A tyrosine stood among the methionine and phenylalanine side chains of a β-sheet, offering a hydroxyl group in the middle of a nonpolar patch. It belonged to the target, an ASCH domain-containing protein from an unclassified Desulfovibrio.

Target sequence: MNRFDSPVLISVKPHFSQLIADGKKTVELRKKIPANLIGRMVYIYSTRPDAKIIGFFEVKAVEYLPIEDLWLRVRAVACMNENDFFSYYSKKTTGYAIFFQEFVSLKKPISLCTLRKRKPGFIPPQNYHYINPDELLKGESPKLSL

Starting sequence of the 75-residue minibinder: MTEDLTPEDRRFLRYIAFLLVLLGDPNAGETAEAVVAYLANRKRGRRDPEVERLAAAFKRQHPVLYRLVRRQLGQ

Here is the predicted structure of the unmutated complex.
């Protein structure tokens, strides 16, 4: 068993990814999430035209609520109008809110081109993917004194 | 310090050092090793002022990564 939790990669549209990077949006809404998400790192792939990993957050809490309660819980920080929220959940009775407090922006975002050089055949996630740090995030690593 | 590192911990350390590079830390490897040394020393009740100084700077500059390192090392 892996001693540290594998990071998770999610795709977010550029408008929302910018709101996250600006600190305005501090929740991510989902219909389905991986198990054991609390405390795990979540990396954001900002979709086209950005097409790059822009940063990450640590999951602070996950709440699973009936849709009406979920809206009241997240409306102040979801950066989403009410109609779009309920349209997103139109076929669901419950949903997940992933809360985070801090987003850490990369000074060196990782482009899709770079990702494909590191892992031929890389496809951005439709929902989520677990990341193998050795394969997807490697780059110019400093030498470690071991 | 490094004598207690498992292969998994070494992989994690390389991962943290890589993230420090992406965050623009000019001394990513040294910083990562100092934080690991600090946390190991604290667990064993040992102190090294230079390691403590570097780890304190790391905690202030990269609080998210610091929490990840603590969790990995069982602290």
């Amino acid at each position: 068993m892996n001693r540290f939790d594998s990071p998770v990669l999610i795709s977010v549209k550029p408008h929302f990814s910018q709101l996250i990077a600006d600190g305005k949006k501090t929740v991510e809404l989902r219909k389905k999430i991986p198990a054991n998400l609390i405390g795990r790192m979540v990396y954001i792939y900002s979709t086209r035209p950005d097409a790059k990993i822009i940063g990450f957050f640590e999951v602070k809490a996950v709440e699973y609520l009936p849709i009406e309660d979920l809206w009241l819980r997240v409306r102040a920080v979801a950066c989403m109008n009410e109609n779009d929220f309920f349209s997103y959940y139109s076929k669901k009775t419950t949903g997940y809110a992933i809360f985070f407090q801090e987003f850490v922006s990369l000074k060196k975002p990782i482009s899709l081109c770079t990702l494909r050089k590191r892992k031929p055949g890389f496809i951005p996630p439709q929902n989520y993917h677990y990341i193998n740090p050795d394969e997807l995030l490697k780059g110019e690593s400093p030498k470690l004194s071991l | 310090m490094t004598e207690d590192l498992t292969p998994e911990d070494r992989r994690f350390l390389r991962y943290i050092a890589f993230l420090l590079v992406l965050l623009g830390d000019p001394n990513a490897g040294e910083t990562a090793e100092a934080v690991v040394a600090y946390l190991a020393n604290r667990k064993r009740g040992r102190r090294d002022p230079e390691v403590e100084r570097l780890a304190a700077a790391f905690k202030r500059q990269h609080p998210v990564l610091y929490r990840l390192v603590r969790r990995q090392l069982g602290q």

Binder helix 1 lay across this tyrosine, the target's Tyr43. Helix 2 met the target's C-terminal tail, and helix 4 reached an acidic patch beside the nonpolar one. In each round, mutations were made in the running best, initially the starting design. All structures and effects on binding came from a computer model's assessment of the interface, not from measurement.

Round 1 put phenylalanine in place of Tyr15 and isoleucine in place of Arg67, and the variant scored far below the starting design. Tyr15, in helix 1, had hydrogen-bonded to the target's Tyr43, while Arg67, in helix 4, had formed salt bridges with the target's Glu58 and Glu102. Neither replacement could make those polar bonds, but the variant could not be placed reliably, and the two effects could not be separated.

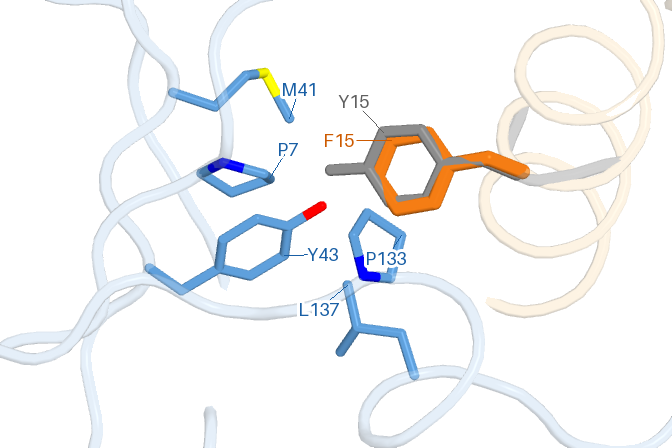
Phenylalanine (orange) in place of Tyr15 (gray), overlaid on the earlier pose, with the target's Tyr43, Pro133 and Leu137 in blue. Each close-up shows one of several predicted models, with close polar atoms joined by dashes; the discussion ignores those that don't recur across predictions.

In round 2, lysine in place of Arg67 was predicted to destabilize the complex. No dependable binding geometry emerged. Since the charge was preserved, the result suggested that arginine's longer reach and broad guanidinium group mattered for spanning the two target glutamates.

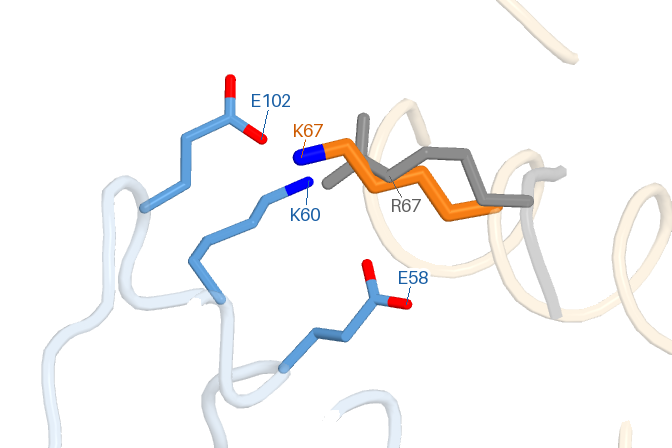
Lysine in place of Arg67, overlaid on the earlier pose, with the target's Glu58, Lys60 and Glu102.

With tyrosine in place of Phe12 and lysine in place of Leu19, the round 3 variant was predicted to bind much more weakly. These helix 1 residues had made nonpolar contacts, Phe12 with the target's Phe4 and Leu19 with its Tyr43 and Phe56. Burying a charge against that patch was a likely cost, though the new arrangement was uncertain and the tyrosine may have contributed.

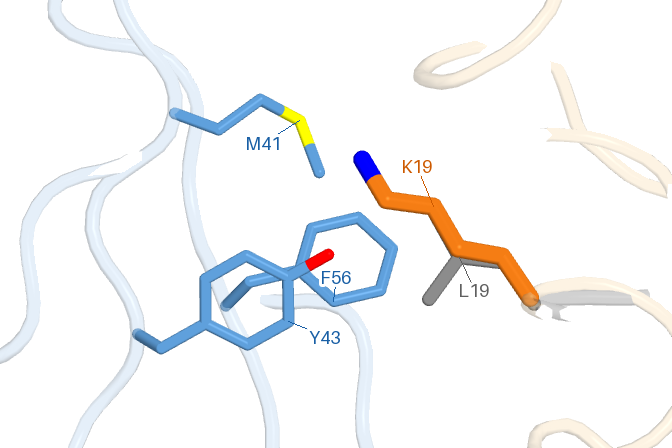
Lysine in place of Leu19, overlaid on the earlier pose, with the target's Met41, Tyr43 and Phe56.

Round 4, with asparagine in place of both Arg14 and Leu22 in helix 1, scored below the running best. Arg14 had rested on the target's Leu144, and Leu22 against its Leu106, Lys108 and Ile110. Short amides would probably cover these surfaces less well, but there was no trustworthy structure to confirm it.

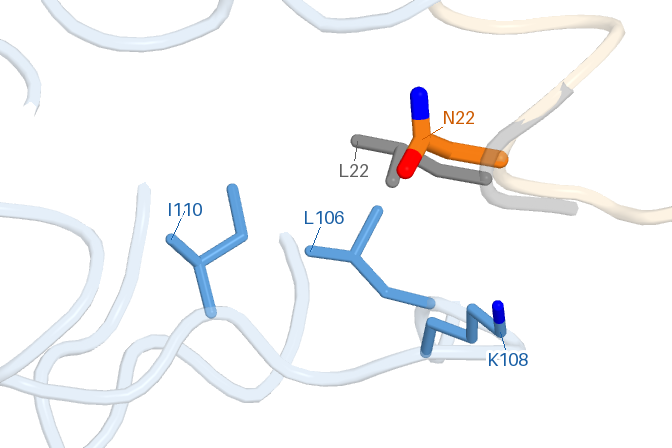
Asparagine in place of Leu22, with the target's Leu106, Lys108 and Ile110.

Arginine in place of both Leu22 and Asn41, in round 5, was predicted to destabilize the complex greatly. The binder's placement was again unresolved. Asn41, in helix 2, had made no lasting contact, so suspicion fell on position 22, where a positive charge would approach the target's Lys108 and Arg118.

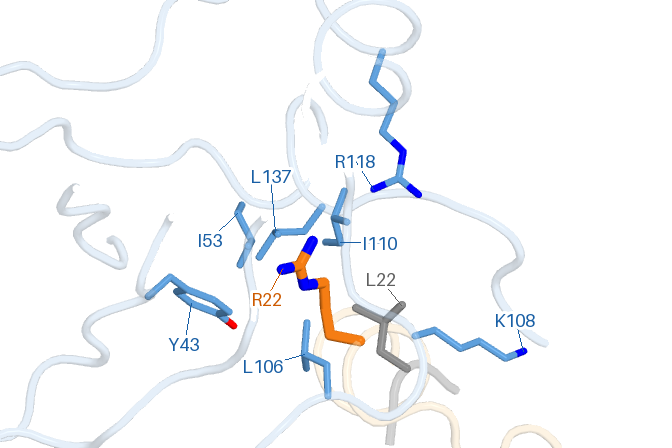
Arginine in place of Leu22, overlaid on the earlier pose, with the target's Lys108, Ile110 and Arg118.

Round 6 put serine in place of Glu8 and scored about level with the starting design, which was retained. Glu8, early in helix 1, had leaned on the target's Arg3, whereas serine only grazed its Asp5. Elsewhere, some packing was gained and a salt bridge from binder Arg11 to target Asp134 was among the losses. The glutamate appeared dispensable.

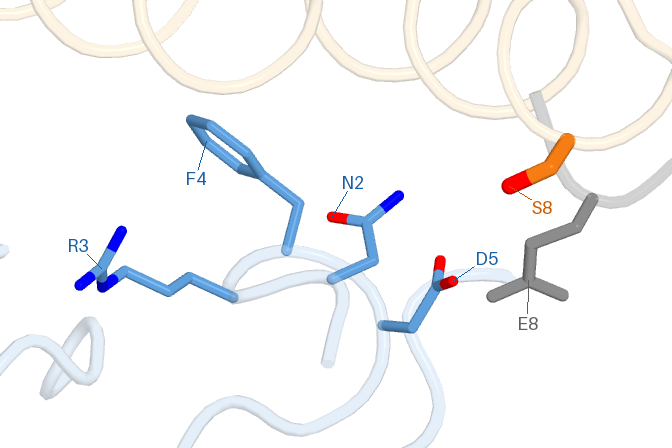
Serine in place of Glu8, with the target's Arg3, Phe4 and Asp5.

In round 7, aspartate in place of Glu8 and tyrosine in place of Leu22 gave a design predicted to bind more tightly, and it became the running best. Tyr22 kept the backbone hydrogen bonds to the target's Lys107 and Lys108 and the packing against its Lys108 and Ile110, while adding hydrogen bonds to its Arg118 and Glu140. Asp8 made only glancing contact. Tyrosine, a nonpolar ring with a polar tip, was thus the likelier source of the gain, though it was not tested alone.

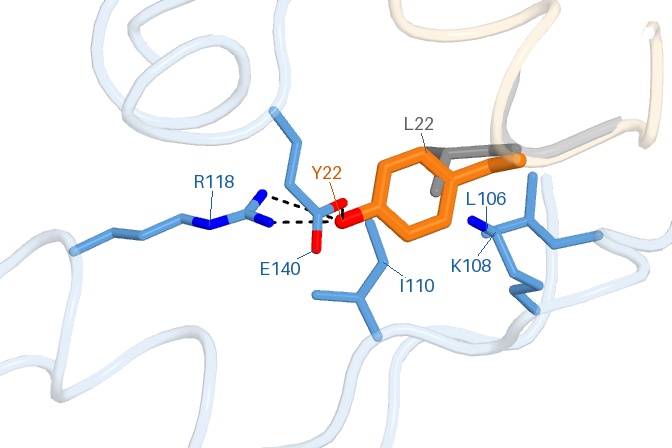
Tyrosine in place of Leu22, with the target's Lys108, Ile110, Arg118 and Glu140.

Round 8 brought phenylalanine in place of Arg14 and tyrosine in place of Leu65, and scored far below the new running best. In the starting design, Arg14 had touched the target's Leu144 and Leu65, in helix 4, its Phe56, and both contacts had survived until now. Rigid rings may have fitted poorly where more adaptable chains had served, but the complex was too uncertain to tell.

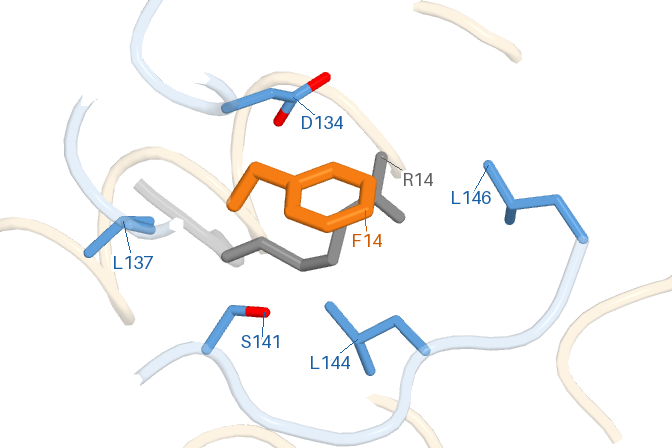
Phenylalanine in place of Arg14, with the target's Leu137, Leu144 and Leu146.

Phenylalanine in place of Leu19 and glutamine in place of Arg71 produced, in round 9, a variant predicted to bind far more weakly. Leu19 had sat against the target's Tyr43, while Arg71, in helix 4, had paired with its Glu58 and hydrogen-bonded to the backbone of its Gly39. With no reliable structure, crowding at the centre and loss of the salt bridge both remained plausible causes.

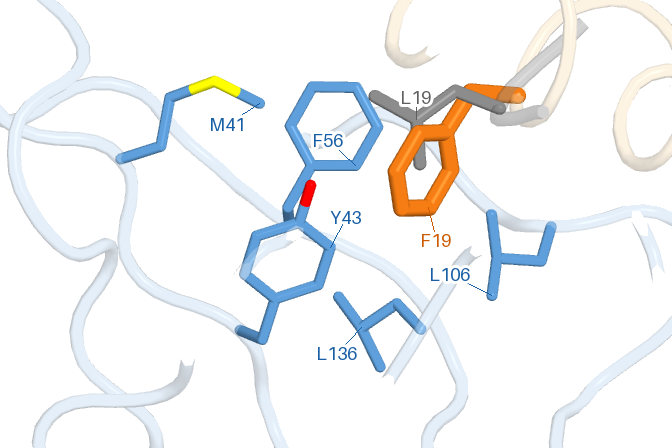
Phenylalanine in place of Leu19, with the target's Met41, Tyr43 and Phe56.

In round 10, serine in place of Phe18 and tyrosine in place of Leu68 were together predicted to stabilize the complex, and both were carried forward. Phe18, in helix 1, had contacted the target's Leu136 and Leu137. Serine kept the latter contact and hydrogen-bonded to the target's Ser141. In helix 4, Tyr68 retained leucine's contact with the target's Met41 and extended to its Glu58. Binder Tyr15, Leu19 and Tyr22 also gained packing, although Tyr22 lost its hydrogen bond to the target's Glu140. The pair may have let the helices settle more closely.

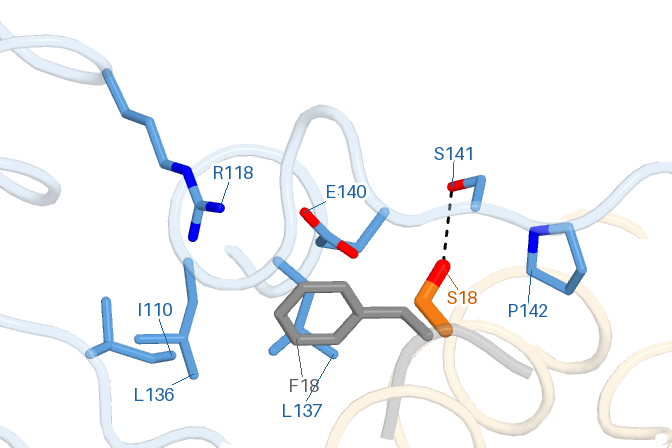
Serine in place of Phe18, with the target's Leu136, Leu137 and Ser141.

Round 11 put glutamate in place of Asp8 and glutamine in place of Tyr22, and scored below the running best. Glutamine hydrogen-bonded to the target's Glu140 but gave up the ring's packing against its Lys108, Ile110 and Leu137, along with the bond to its Arg118. Glu8 only brushed the target's Arg3, where Asp8 had packed. Polarity alone seemed insufficient at position 22.

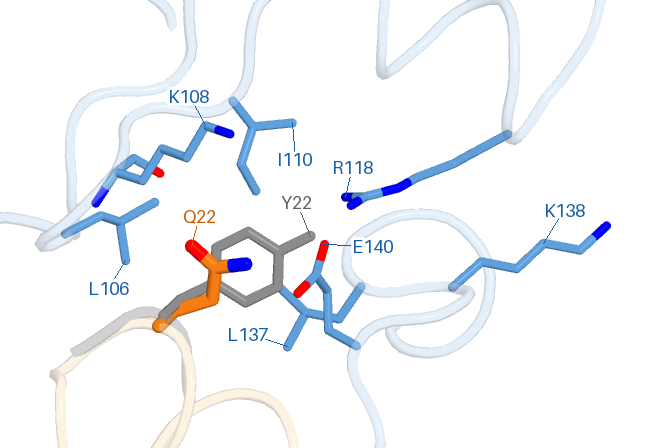
Glutamine in place of Tyr22, with the target's Lys108, Ile110, Arg118 and Glu140.

Alanine in place of Leu19 and arginine in place of Ala28, in round 12, were predicted to destabilize the complex severely. Leucine had covered the target's Met41 and Phe56, whereas alanine scarcely reached its Tyr43. Arg28, in helix 2, found no steady partner, and binder Leu13 and Arg14 lost contact with the target's tail. A cavity at position 19 was a reasonable explanation, consistent with a site that needed both leucine's size and its nonpolar character.

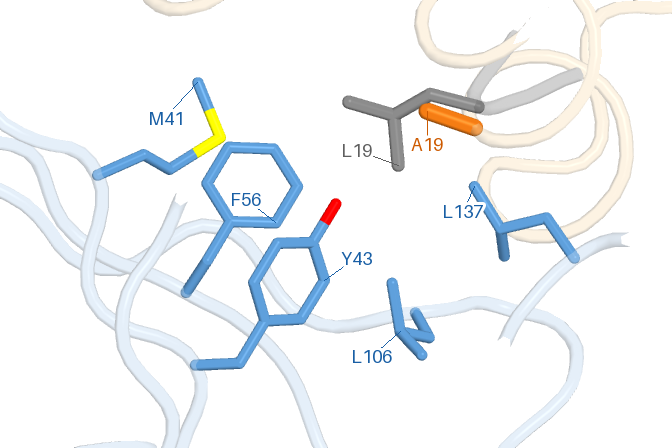
Alanine in place of Leu19, with the target's Met41, Tyr43 and Phe56.

The round 13 variant, with histidine in place of Asp8 and leucine in place of Tyr15, was predicted to bind much more weakly. Asp8 had touched the target's Arg3, and Tyr15 had lain among its Phe4, Pro133 and Leu137 while bonding to its Tyr43. Leucine offered neither ring nor hydroxyl, a probable cause, although the variant's position could not be established.

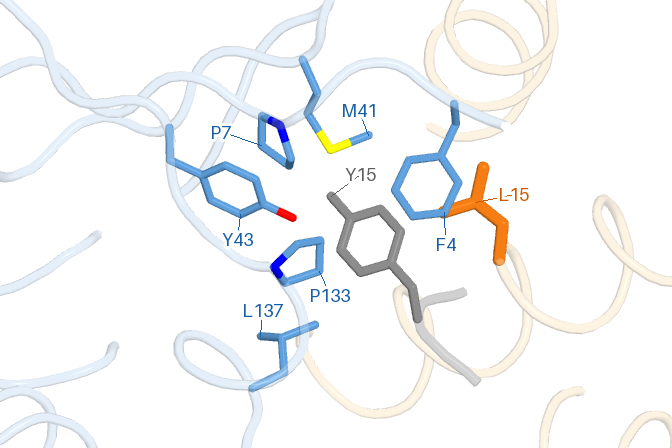
Leucine in place of Tyr15, overlaid on the earlier pose, with the target's Phe4, Tyr43, Pro133 and Leu137.

In round 14, isoleucine in place of Leu5 left predicted binding essentially unchanged and was not kept. This residue, in the binder's N-terminal loop, loosened its contact with the target's Leu146, which suggested that close packing at this edge counted for little.

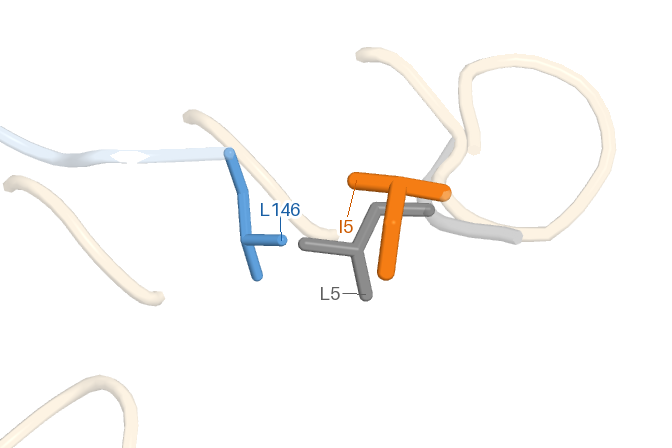
Isoleucine in place of Leu5, with the target's Leu146.

Round 15 combined phenylalanine in place of Tyr15 with isoleucine in place of Ala28 and scored below the running best. Phe15 still lay against the target's Pro133 and Leu137 but lost the contact with its Phe4 and the hydrogen bond to its Tyr43. Ile28 met the target's Pro142 more fully than alanine had, while binder Leu13, Arg14 and Val21 lost contacts with the tail. The missing hydroxyl was again a suspect, but so was the disturbed tail.

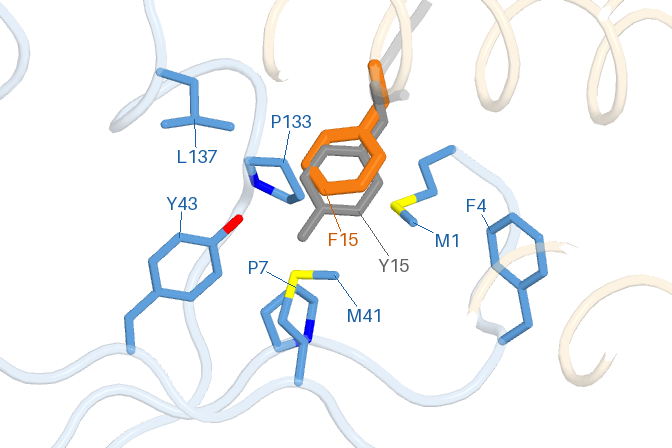
Phenylalanine in place of Tyr15, with the target's Phe4, Tyr43, Pro133 and Leu137.

With serine in place of Thr31, the round 16 design scored above the running best and replaced it. Neither side chain at this helix 2 position made steady contact with the target. Nearby, binder Ala28 now packed against the target's Pro142, hinting at an indirect adjustment, but the contacts did not otherwise explain the gain.

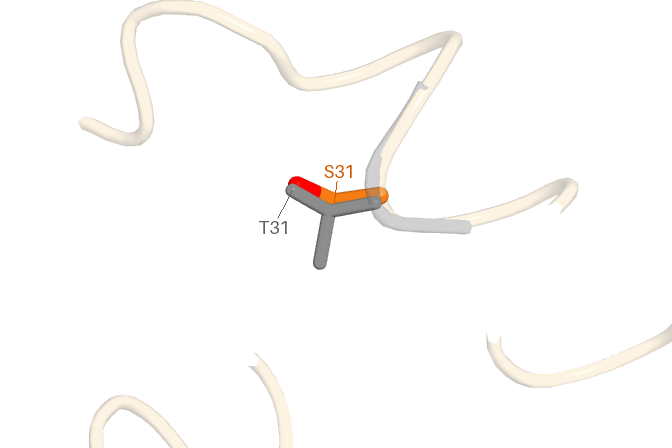
Serine in place of Thr31, with no target residue near enough to be drawn.

Round 17 introduced glutamate in place of Asp9 and phenylalanine in place of Leu73. The design was predicted to bind more tightly and became the running best. Position 9, in helix 1, exchanged a salt bridge with the target's Arg3 for packing against its Phe4. Phe73 reached the same ring from helix 4, where leucine had made no stable contact. Binder Asp8 also joined in as Tyr15 let go of that ring, and binder Gln72 met the target's Asp5. Enclosing the target's Phe4 probably helped, though neither mutation could be credited alone.

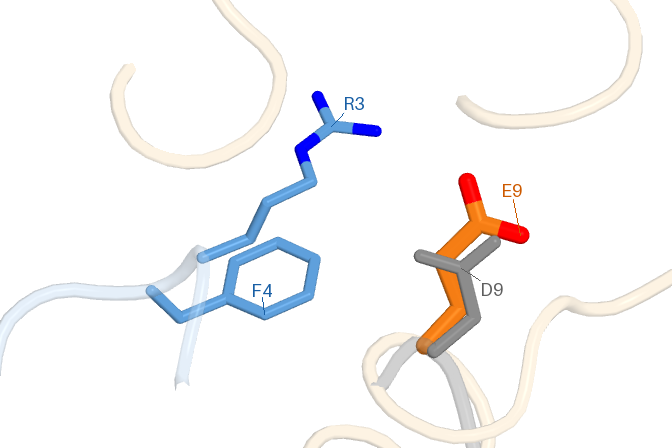
Glutamate in place of Asp9, with the target's Arg3 and Phe4.

Arginine in place of Glu30 and methionine in place of Asn41, in round 18, scored on a par with the running best and were not retained. Neither helix 2 position engaged the target consistently before or after, which fitted their apparent tolerance.

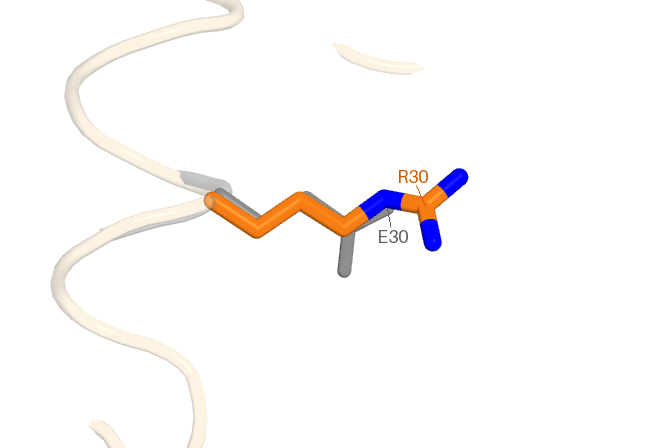
Arginine in place of Glu30, with no target residue close enough to be shown.

In round 19, phenylalanine in place of Glu3 and tryptophan in place of Tyr15 were predicted to destabilize the complex greatly. Position 3, in the N-terminal loop, lost only a faint contact with the target's Leu146. Tryptophan still hydrogen-bonded to the target's Tyr43 and touched its Pro7, Pro133 and Leu137, but packed against its Met41 instead of Tyr43. The larger ring may have strained the fit, although the contacts did not account for so large a loss.

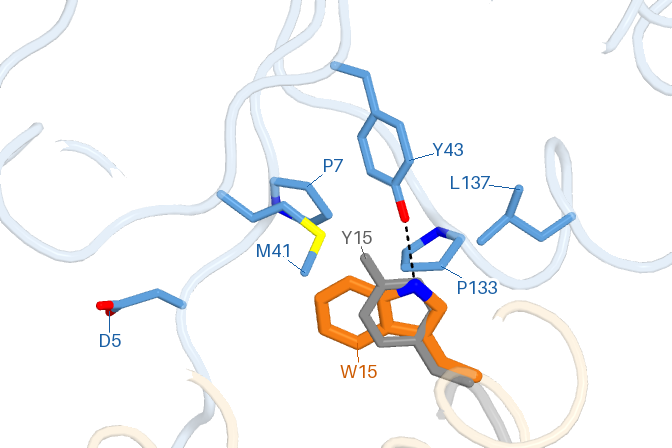
Tryptophan in place of Tyr15, with the target's Pro7, Met41, Tyr43, Pro133 and Leu137.

The best design overall was that of round 17, carrying the new residues Asp8, Glu9, Ser18, Tyr22, Ser31, Tyr68 and Phe73. It scored far above the starting design, and its interface was predicted with confidence.

Final sequence: MTEDLTPDERRFLRYIASLLVYLGDPNAGESAEAVVAYLANRKRGRRDPEVERLAAAFKRQHPVLYRYVRRQFGQ

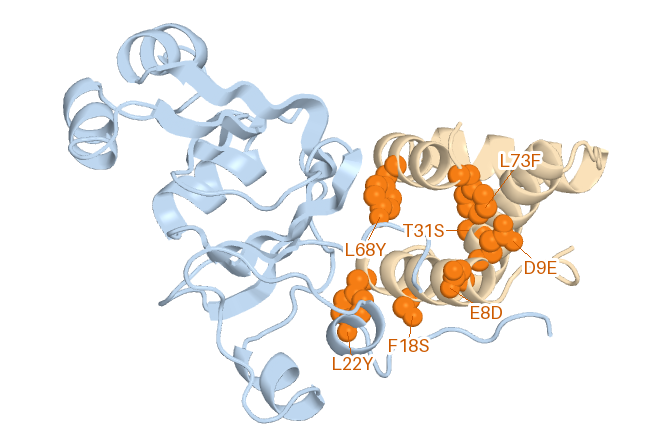
The final complex, with the target in pale blue, the binder in pale orange and the side chains that differ from the start as orange spheres.

The predictions favored an interface carried by three positions in binder helix 1: tyrosine at 15 to bond with the target's Tyr43, leucine at 19 to fit its Met41, Tyr43 and Phe56, and tyrosine at 22 to cover its Lys108 and Ile110 while reaching its Arg118. In helix 4, they favored arginine at 67, and probably at 71, opposite the target's acidic patch of Glu58 and Glu102. Serine at binder position 18 with tyrosine at 68 was favored as a pair, as was glutamate at 9 with phenylalanine at 73 around the target's Phe4. Serine at 31 helped without a steady contact of its own.

The predictions disfavored lysine at binder position 67 and, on the evidence of paired mutations, an amide or positive charge at 22, a charged, smaller or aromatic side chain at 19, every replacement tried for Tyr15, and rings at both 14 and 65. Peripheral positions such as 5, 30 and 41 tolerated some change, whereas the centre appeared to need side chains matched in both shape and polarity.